# Nanobody mutations at a lipoprotein interface

Target, a lipoprotein (possibly a single domain of it): MKALPLILASGLLAACAGQPTEQTHYLEGEVFYLQRMALPPTATLSVSLQDVSLADAPAKELARQEGPVKGQVPLSFRLDYDPAKVQPNHRYAVSARIESEGRLMFISTEHHSVKLDGTDPRPLRIKVDPVR

Starting nanobody, numbered sequentially like the target: AVQLQASGGGFVQPGGSLRLSCAASGFFNHNDSTGWFRQAPGKEREFVSSISHSGSTTNYADSVKGRFTISRDNSKNTVYLQMNSLRAEDTATYYCAKLVYFRGKLIVLYWGQGTQVTVSS

Backbone model:
Amino acid sequence: MKALPLILASGLLAACAGQPTEQTHYLEGEVFYLQRMALPPTATLSVSLQDVSLADAPAKELARQEGPVKGQVPLSFRLDYDPAKVQPNHRYAVSARIESEGRLMFISTEHHSVKLDGTDPRPLRIKVDPVR
Amino acid sequence: AVQLQASGGGFVQPGGSLRLSCAASGFFNHNDSTGWFRQAPGKEREFVSSISHSGSTTNYADSVKGRFTISRDNSKNTVYLQMNSLRAEDTATYYCAKLVYFRGKLIVLYWGQGTQVTVSS
Repeated sequence: MKALPLILASGLLAACAGQPTEQTHYLEGEVFYLQRMALPPTATLSVSLQDVSLADAPAKELARQEGPVKGQVPLSFRLDYDPAKVQPNHRYAVSARIESEGRLMFISTEHHSVKLDGTDPRPLRIKVDPVR
Repeated sequence: AVQLQASGGGFVQPGGSLRLSCAASGFFNHNDSTGWFRQAPGKEREFVSSISHSGSTTNYADSVKGRFTISRDNSKNTVYLQMNSLRAEDTATYYCAKLVYFRGKLIVLYWGQGTQVTVSS
């Protein structure tokens, strides 16, 4: 027989060899603050996942969610990241900010470590503090 | 909560040197910078120097360039300000602060307690 099962064999090779199952890994959590105050309707939330392994180098961002706030605290977020970019023995952290009309209102000041290995809490709880 | 403690101030003759330290305790955001500010009596607090968390970016006020050097030791969570060729006009209370970049500007998040530097002939 000619190589005419080529389409079937190519299809099977592509199905068997090439297409990874979508690797959808994510962090899920809430951003909150302790002050009794409402956010203005113009507020935006930014949440970032960063590699913070090198103390003497800039952090490298793996994922980010940024957009208008939906309601008031606690503010939900989801960070989808590529597990292939997660390196062993590296350190990762989540940070968050709330800004409005070009001004920074709140920022996370505590270190929020994550393992990115399936054991991270769901939800993560990210406290932000007011900028004075 | 992050606490900042500045130390190393004192009395020094003109032309002398001092090394200030800013030790942080508690957790802080890895993306933040650290800066030094100073305030002479009757004057507004002014920027002196800053250093990024990684140490790769430093800034200096024109009045101190070439005389002051900022550095950090992340294993000790401490930032230093080496002050050489001190002048009477450097007399001030020196404060360290945690900073963050926001829209191209450094914004102060926290102030530390000050340490007095007095330069007198």

All structures and outcomes here come from prediction, and none has been measured.

## CDR2 and CDR3

Trial 1 changes binder Ser56 to Arg in CDR2 and Leu99 to Val in CDR3, where neither original residue has a steady target contact. Computed binding goes up, and the pair becomes the incumbent, the design that further mutations build on. Arg56 hydrogen bonds to the backbone of target Asp56, while Val99 finds no lasting partner. The arginine is the likelier contributor, though its effect is not isolated.

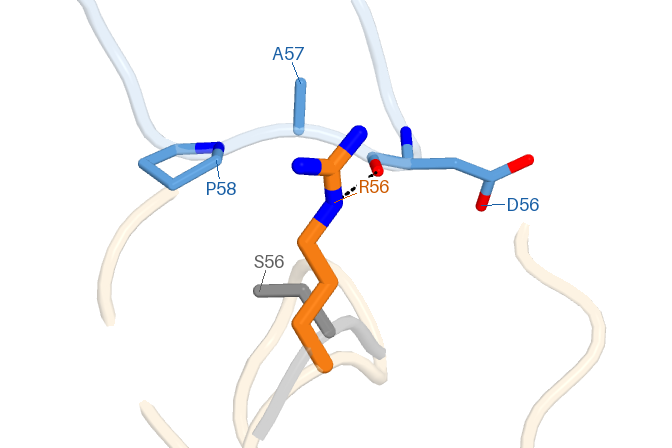
Ser56 to Arg near target Asp56, Ala57 and Pro58, with the old side chain gray, the new one orange and target residues blue. Here and below, any dashes link polar atoms that lie close in one sampled model; some don't hold up in repeat predictions, and the text doesn't count them.

Trial 2 mutates binder Ile107 to Trp, replacing a CDR3 side chain that rests against target Leu104 and Val131. The variant scores below the incumbent and is dropped. No reliable pose emerges, so it is only a guess that the indole is too bulky for this hydrophobic patch.

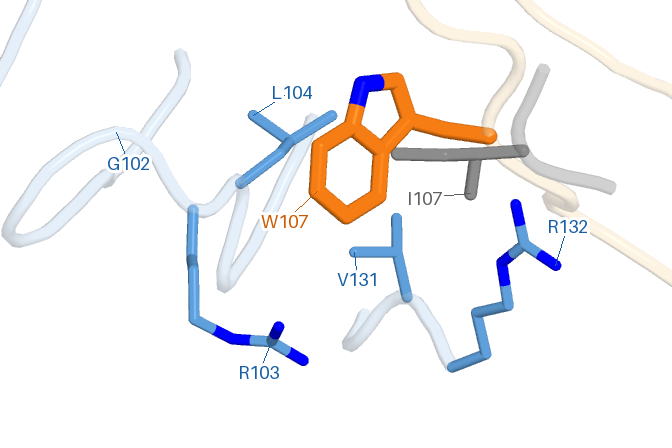
Ile107 to Trp near target Leu104, Val131 and Arg132.

Trial 3 changes binder Ser54 to Asp, where the serine touches target Asp56 and Ala57. The score is about level, so the incumbent stays. Asp54 keeps the same neighbors and adds no hydrogen bond, suggesting that the charge is merely tolerated.

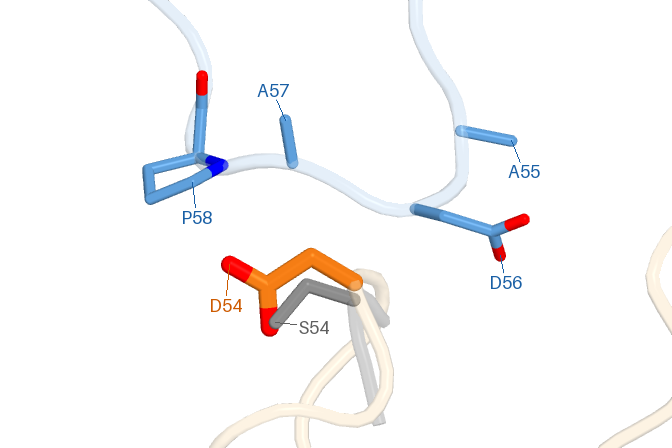
Ser54 to Asp beside the target loop from Ala55 to Pro58.

## CDR1 and the target's strands

Trial 4 mutates binder Asn31 to Glu, replacing a hydrogen bond partner of target Gln50. The variant outperforms the incumbent in silico and is kept. Glu31 bonds to both target Gln50 and Ser95, probably because the longer side chain brings its carboxylate within reach of both.

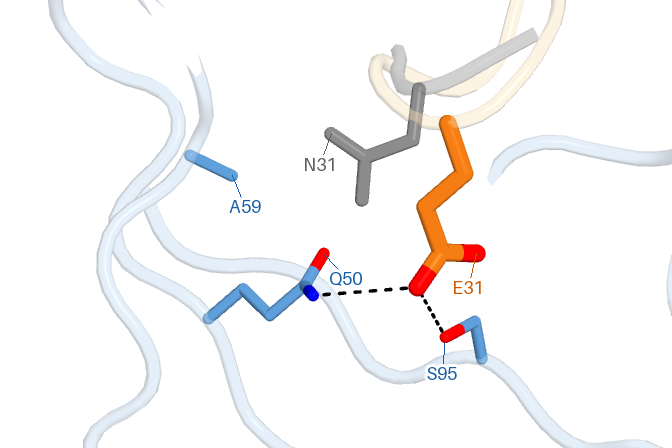
Asn31 to Glu with target Gln50, Ala59 and Ser95.

Trial 5 changes binder Asp32 to Leu, at a position with no persistent target contact. Computed binding goes up sharply, and the mutation is carried forward. Leu32 lies against target Thr109. Binder Phe27 gains a backbone hydrogen bond with target His111, and binder Asn29 gains bonds to target Ser108 and Thr109, although binder His30 loses some contacts. Exchanging a charge that is costly to bury for a nonpolar group may let CDR1 settle along this stretch.

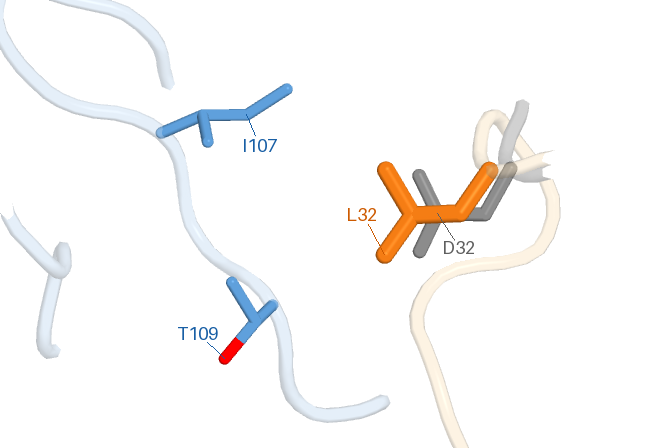
Asp32 to Leu beside target Ile107 and Thr109.

## Around the CDR loops

Trial 6 mutates binder Ile107 to Leu, at the contact with target Leu104 and Val131. The score hardly moves, and isoleucine stays. Leucine touches the same residues, so an aliphatic group of this size appears to serve with either branching.

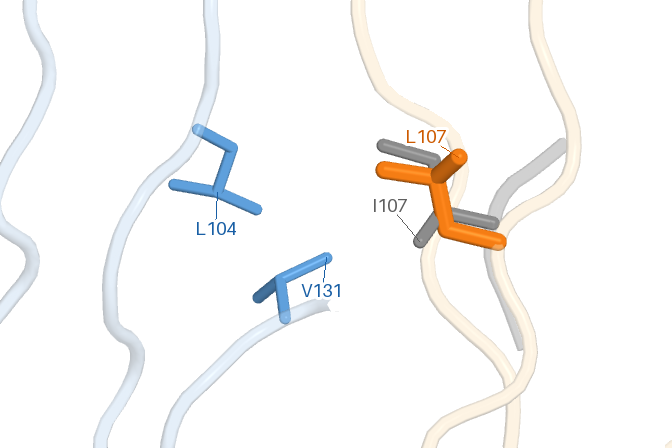
Ile107 to Leu against target Leu104 and Val131.

Trial 7 combines binder Phe27 to His with Asn29 to Gln. Phe27 leans on target His111 and pairs with its backbone, while Asn29 hydrogen bonds to target Ser108 and Thr109. Computed binding is essentially unchanged, and neither mutation is kept. Packing on His111 and the bond to the Ser108 side chain disappear, but bonds to the target backbone survive and other binder residues gain contacts. The backbone pairing may matter more than these exact side chains.

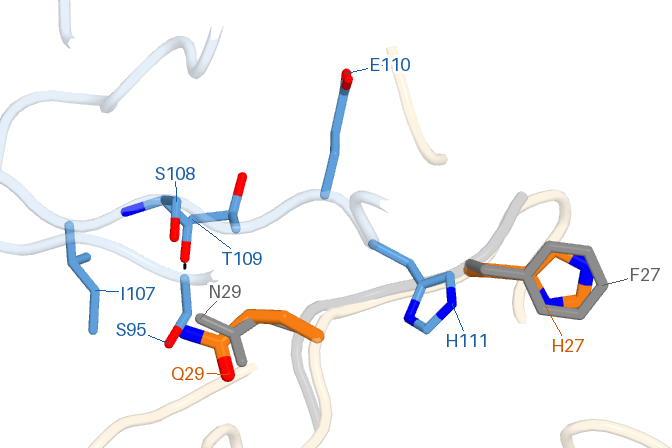
Phe27 to His and Asn29 to Gln along target Ser108, Thr109 and His111.

Trial 8 changes binder Ser54 to Thr, where the serine now touches only target Ala57. The variant scores on a par with the incumbent and is set aside. Thr54 also reaches target Asp56 and Pro58, but this extra contact seems to be worth little.

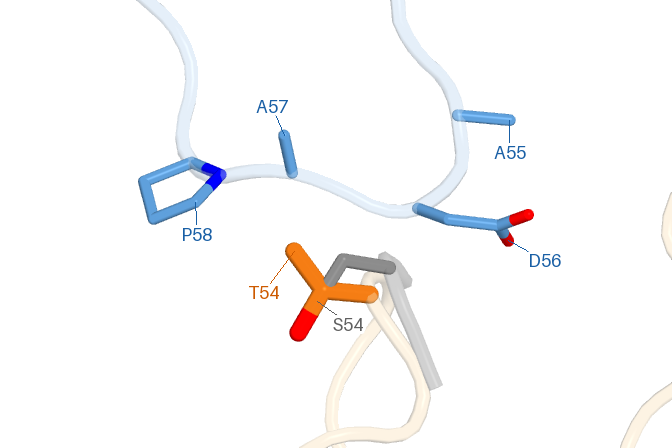
Ser54 to Thr near target Asp56, Ala57 and Pro58.

Trial 9 pairs binder Ser54 to Asp with Phe102 to Tyr. The serine touches target Ala57, and the phenylalanine covers target Glu99, Gly102, Arg103 and Leu104. The pair is superior by the score and becomes the incumbent. Tyr102 keeps the ring contacts and hydrogen bonds to Glu99, while Asp54 touches target Asp56 and Ala57. In the binder framework, Val2 meets target Glu110 and Arg72 forms a salt bridge with target Asp56. Asp54 alone was neutral in an earlier background, which hints at the hydroxyl, but the gain may depend on the combination.

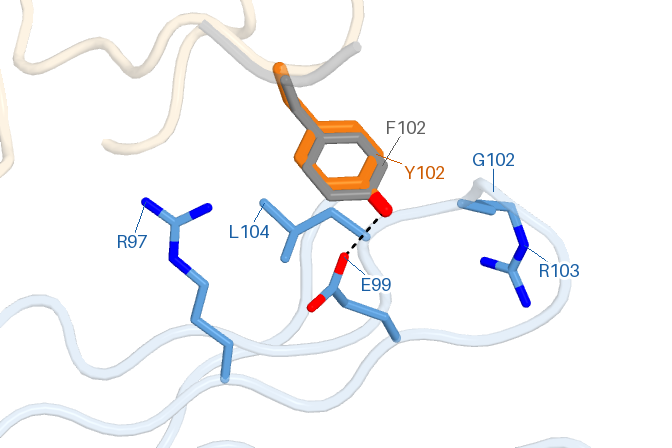
Phe102 to Tyr among target Glu99, Gly102, Arg103 and Leu104.

## The CDR3 tip and its surroundings

Trial 10 mutates binder Arg103 to Lys, where the arginine touches target Gly102 and hydrogen bonds to its backbone. Computed binding holds steady, and arginine is retained. Lysine keeps the contact without the bond, and the binder's Arg72 salt bridge also goes, so neither interaction looks essential.

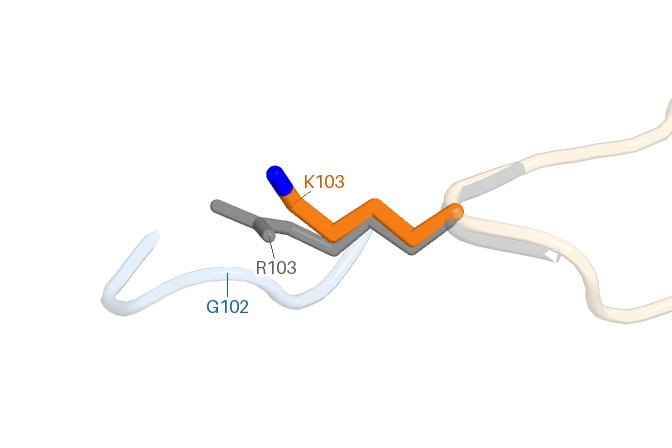
Arg103 to Lys beside target Gly102.

Trial 11 changes binder Tyr102 to Phe and Ile107 to Leu. The tyrosine bonds to target Glu99, and the isoleucine now touches only target Val131. The result is a near tie, leaving the incumbent in place. Phe102 loses the bond but keeps the ring contacts, and Leu107 adds target Leu104. Either the hydroxyl contributes little or the added packing offsets its loss.

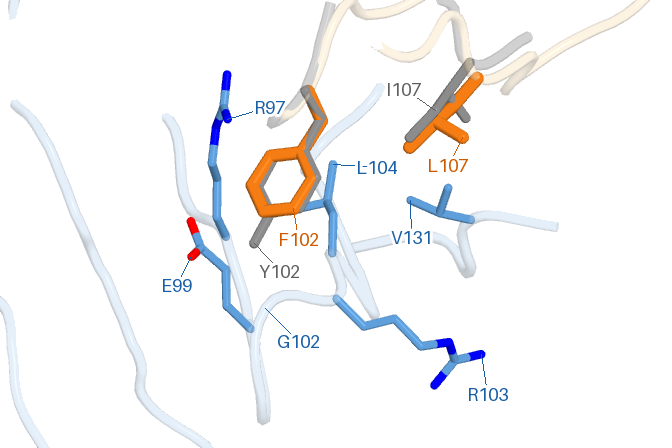
Tyr102 to Phe and Ile107 to Leu with target Glu99, Leu104 and Val131.

Trial 12 combines binder Glu31 to Arg with Tyr102 to Phe. In the incumbent, Glu31 forms a salt bridge with target Arg97, and Tyr102 bonds to target Glu99. The variant scores far below the incumbent and is discarded. Arg31 only rests against target Gln50, while Phe102 keeps the ring contacts. Since phenylalanine was tolerated in trial 11, the likelier cause is the charge reversal, which removes the salt bridge and puts a positive group near Arg97.

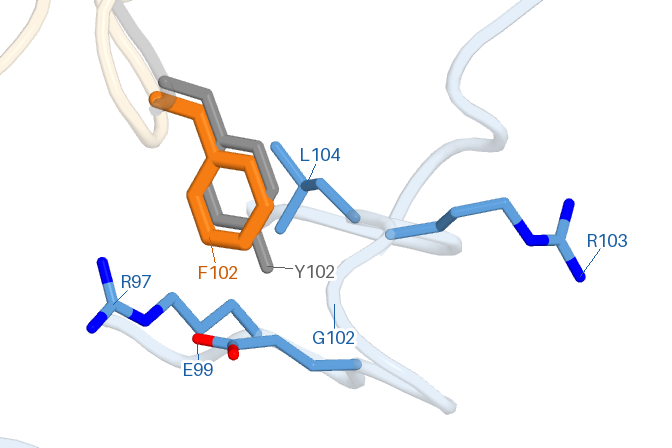
Tyr102 to Phe near target Arg97, Glu99 and Leu104.

Trial 13 mutates binder Tyr102 to Val, replacing the ring that spans target Glu99, Gly102, Arg103 and Leu104. Computed binding goes down steeply, so tyrosine stays. Valine reaches only Leu104 and is apparently too small to cover this surface.

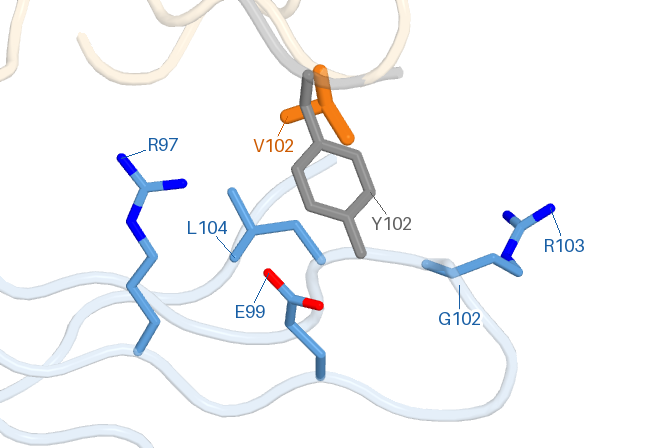
Tyr102 to Val facing target Glu99, Gly102, Arg103 and Leu104.

Trial 14 changes binder Tyr102 to Ile, on that same surface, and Ile107 to Arg, at the contact with target Val131. The pair underperforms heavily in silico and is dropped. Ile102 touches only target Leu104, whereas Arg107 keeps Val131 and bonds to the backbone of target Arg132. The resemblance to trial 13 points to the missing ring, though the arginine's own effect is unknown.

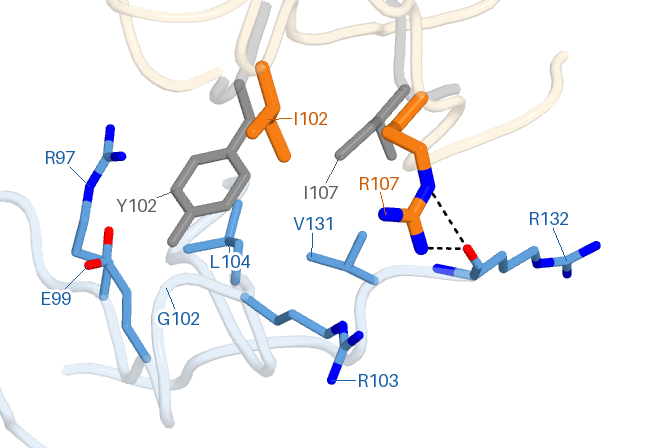
Tyr102 to Ile and Ile107 to Arg with target Glu99, Leu104, Val131 and Arg132.

## CDR1 around target Thr109 and Arg97

Trial 15 mutates binder Leu32 to Ile, at the contact with target Thr109. The variant is inferior by the score and is not kept. Ile32 still touches Thr109, so the local contacts do not explain the drop. The binder's Val2 and Arg72 lose interactions, perhaps because branching close to the backbone shifts how the nanobody sits.

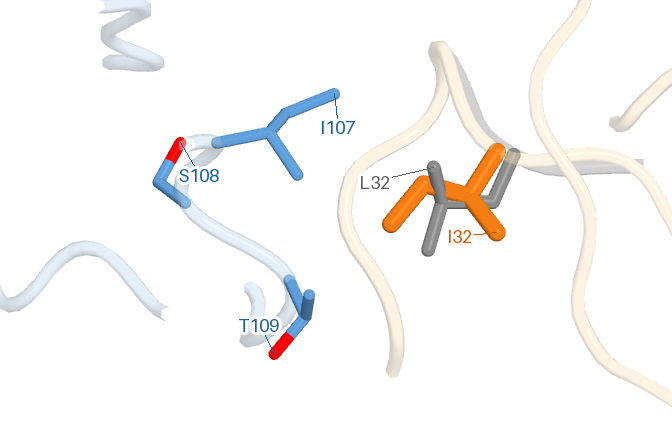
Leu32 to Ile beside target Ile107, Ser108 and Thr109.

Trial 16 pairs binder Phe28 to Leu with Asn29 to His. Phe28 only grazes target Thr109, Glu110 and His111, while Asn29 hydrogen bonds to target Ser108 and Thr109. The pair is predicted to diminish binding greatly and is rejected. Leu28 takes over the backbone bond to Thr109 and meets target Ser95 and His111, His29 moves to target Ala55, and binder Phe27 loses its hold on His111. CDR1 appears to slip out of register, though neither mutation can be blamed alone.

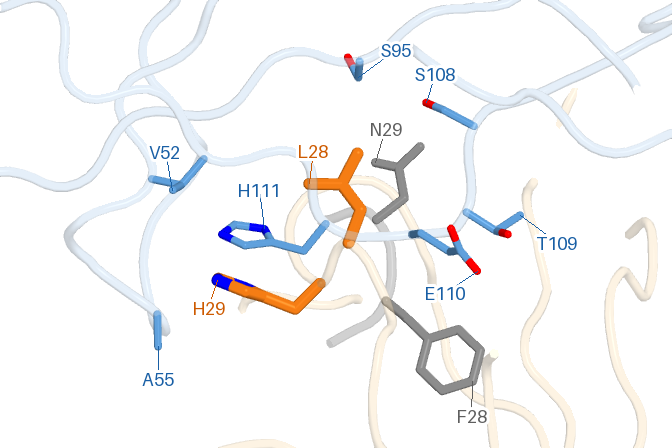
Phe28 to Leu and Asn29 to His near target Ala55, Ser95, Thr109 and His111, with the old binder overlaid on the new pose.

Trial 17 changes binder Glu31 to Gln, replacing the salt bridge partner of target Arg97. Computed binding goes down, and glutamate remains. Gln31 hydrogen bonds to target Gln50 instead. The two side chains are close in size, so the negative charge probably matters, in line with the asparagine and arginine results.

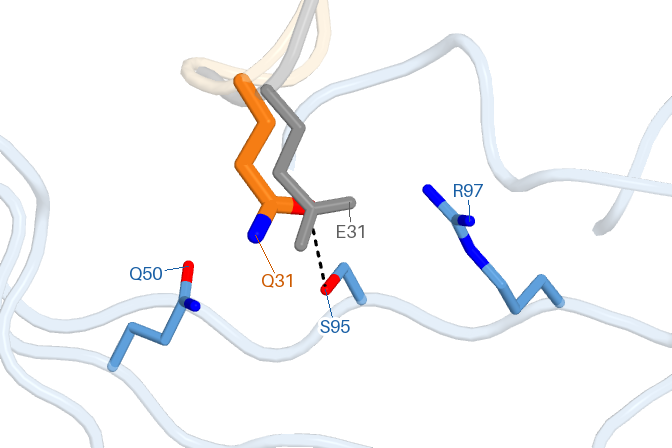
Glu31 to Gln with target Gln50, Ser95 and Arg97.

Trial 18 mutates binder Leu32 to Tyr, again at the contact with target Thr109. It scores far below the incumbent and is discarded. Tyr32 lies against target Ile107 and Thr109 and bonds to the target backbone at Ser108 and Thr109, while the binder's Val2 contact and Arg72 salt bridge vanish. The richer local contacts do not account for the loss, but the large ring may disturb the wider fit.

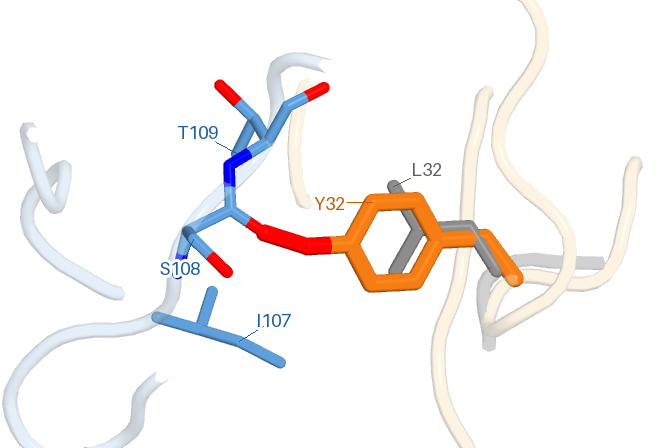
Leu32 to Tyr beside target Ile107, Ser108 and Thr109.

## The whole interface

The best design is the incumbent from trial 9, carrying Asn31 to Glu, Asp32 to Leu, Ser54 to Asp, Ser56 to Arg, Leu99 to Val and Phe102 to Tyr. It scores far above the start, and its interface is predicted with confidence.

Final sequence: AVQLQASGGGFVQPGGSLRLSCAASGFFNHELSTGWFRQAPGKEREFVSSISHDGRTTNYADSVKGRFTISRDNSKNTVYLQMNSLRAEDTATYYCAKVVYYRGKLIVLYWGQGTQVTVSS

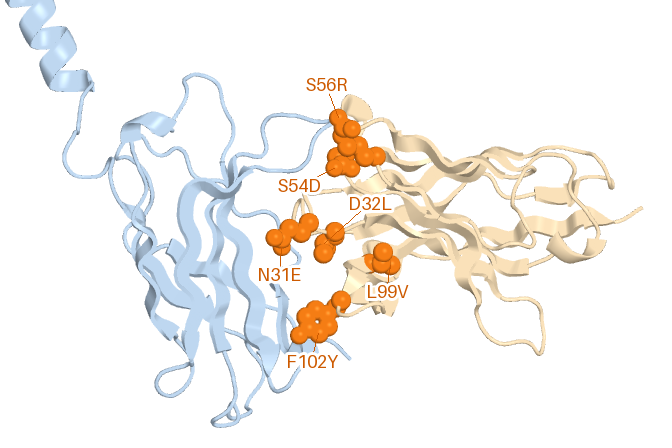
The final complex, with the target pale blue, the binder pale orange and side chains that differ from the start as orange spheres.

The predictions favor a binder anchored by CDR1 and an aromatic residue in CDR3. Binder positions 27 and 29 pair with the target backbone at His111 and Thr109, with Phe and Asn or with His and Gln. Position 31 prefers glutamate near target Arg97, and position 32 prefers leucine against target Thr109. Position 102 calls for a Tyr or Phe ring across target Glu99, Gly102, Arg103 and Leu104.

Other binder sites look more permissive: Ser, Thr or Asp at 54, Arg or Lys at 103, and Ile or Leu at 107. Binder Arg56 may help at target Asp56.

The predictions disfavor a neutral or positive residue at binder position 31, Asp, Ile or Tyr at 32, a branched aliphatic group at 102, Trp at 107, and Leu28 together with His29. Extra local contacts do not reliably raise computed binding, so each is best judged alongside the fit of the whole interface.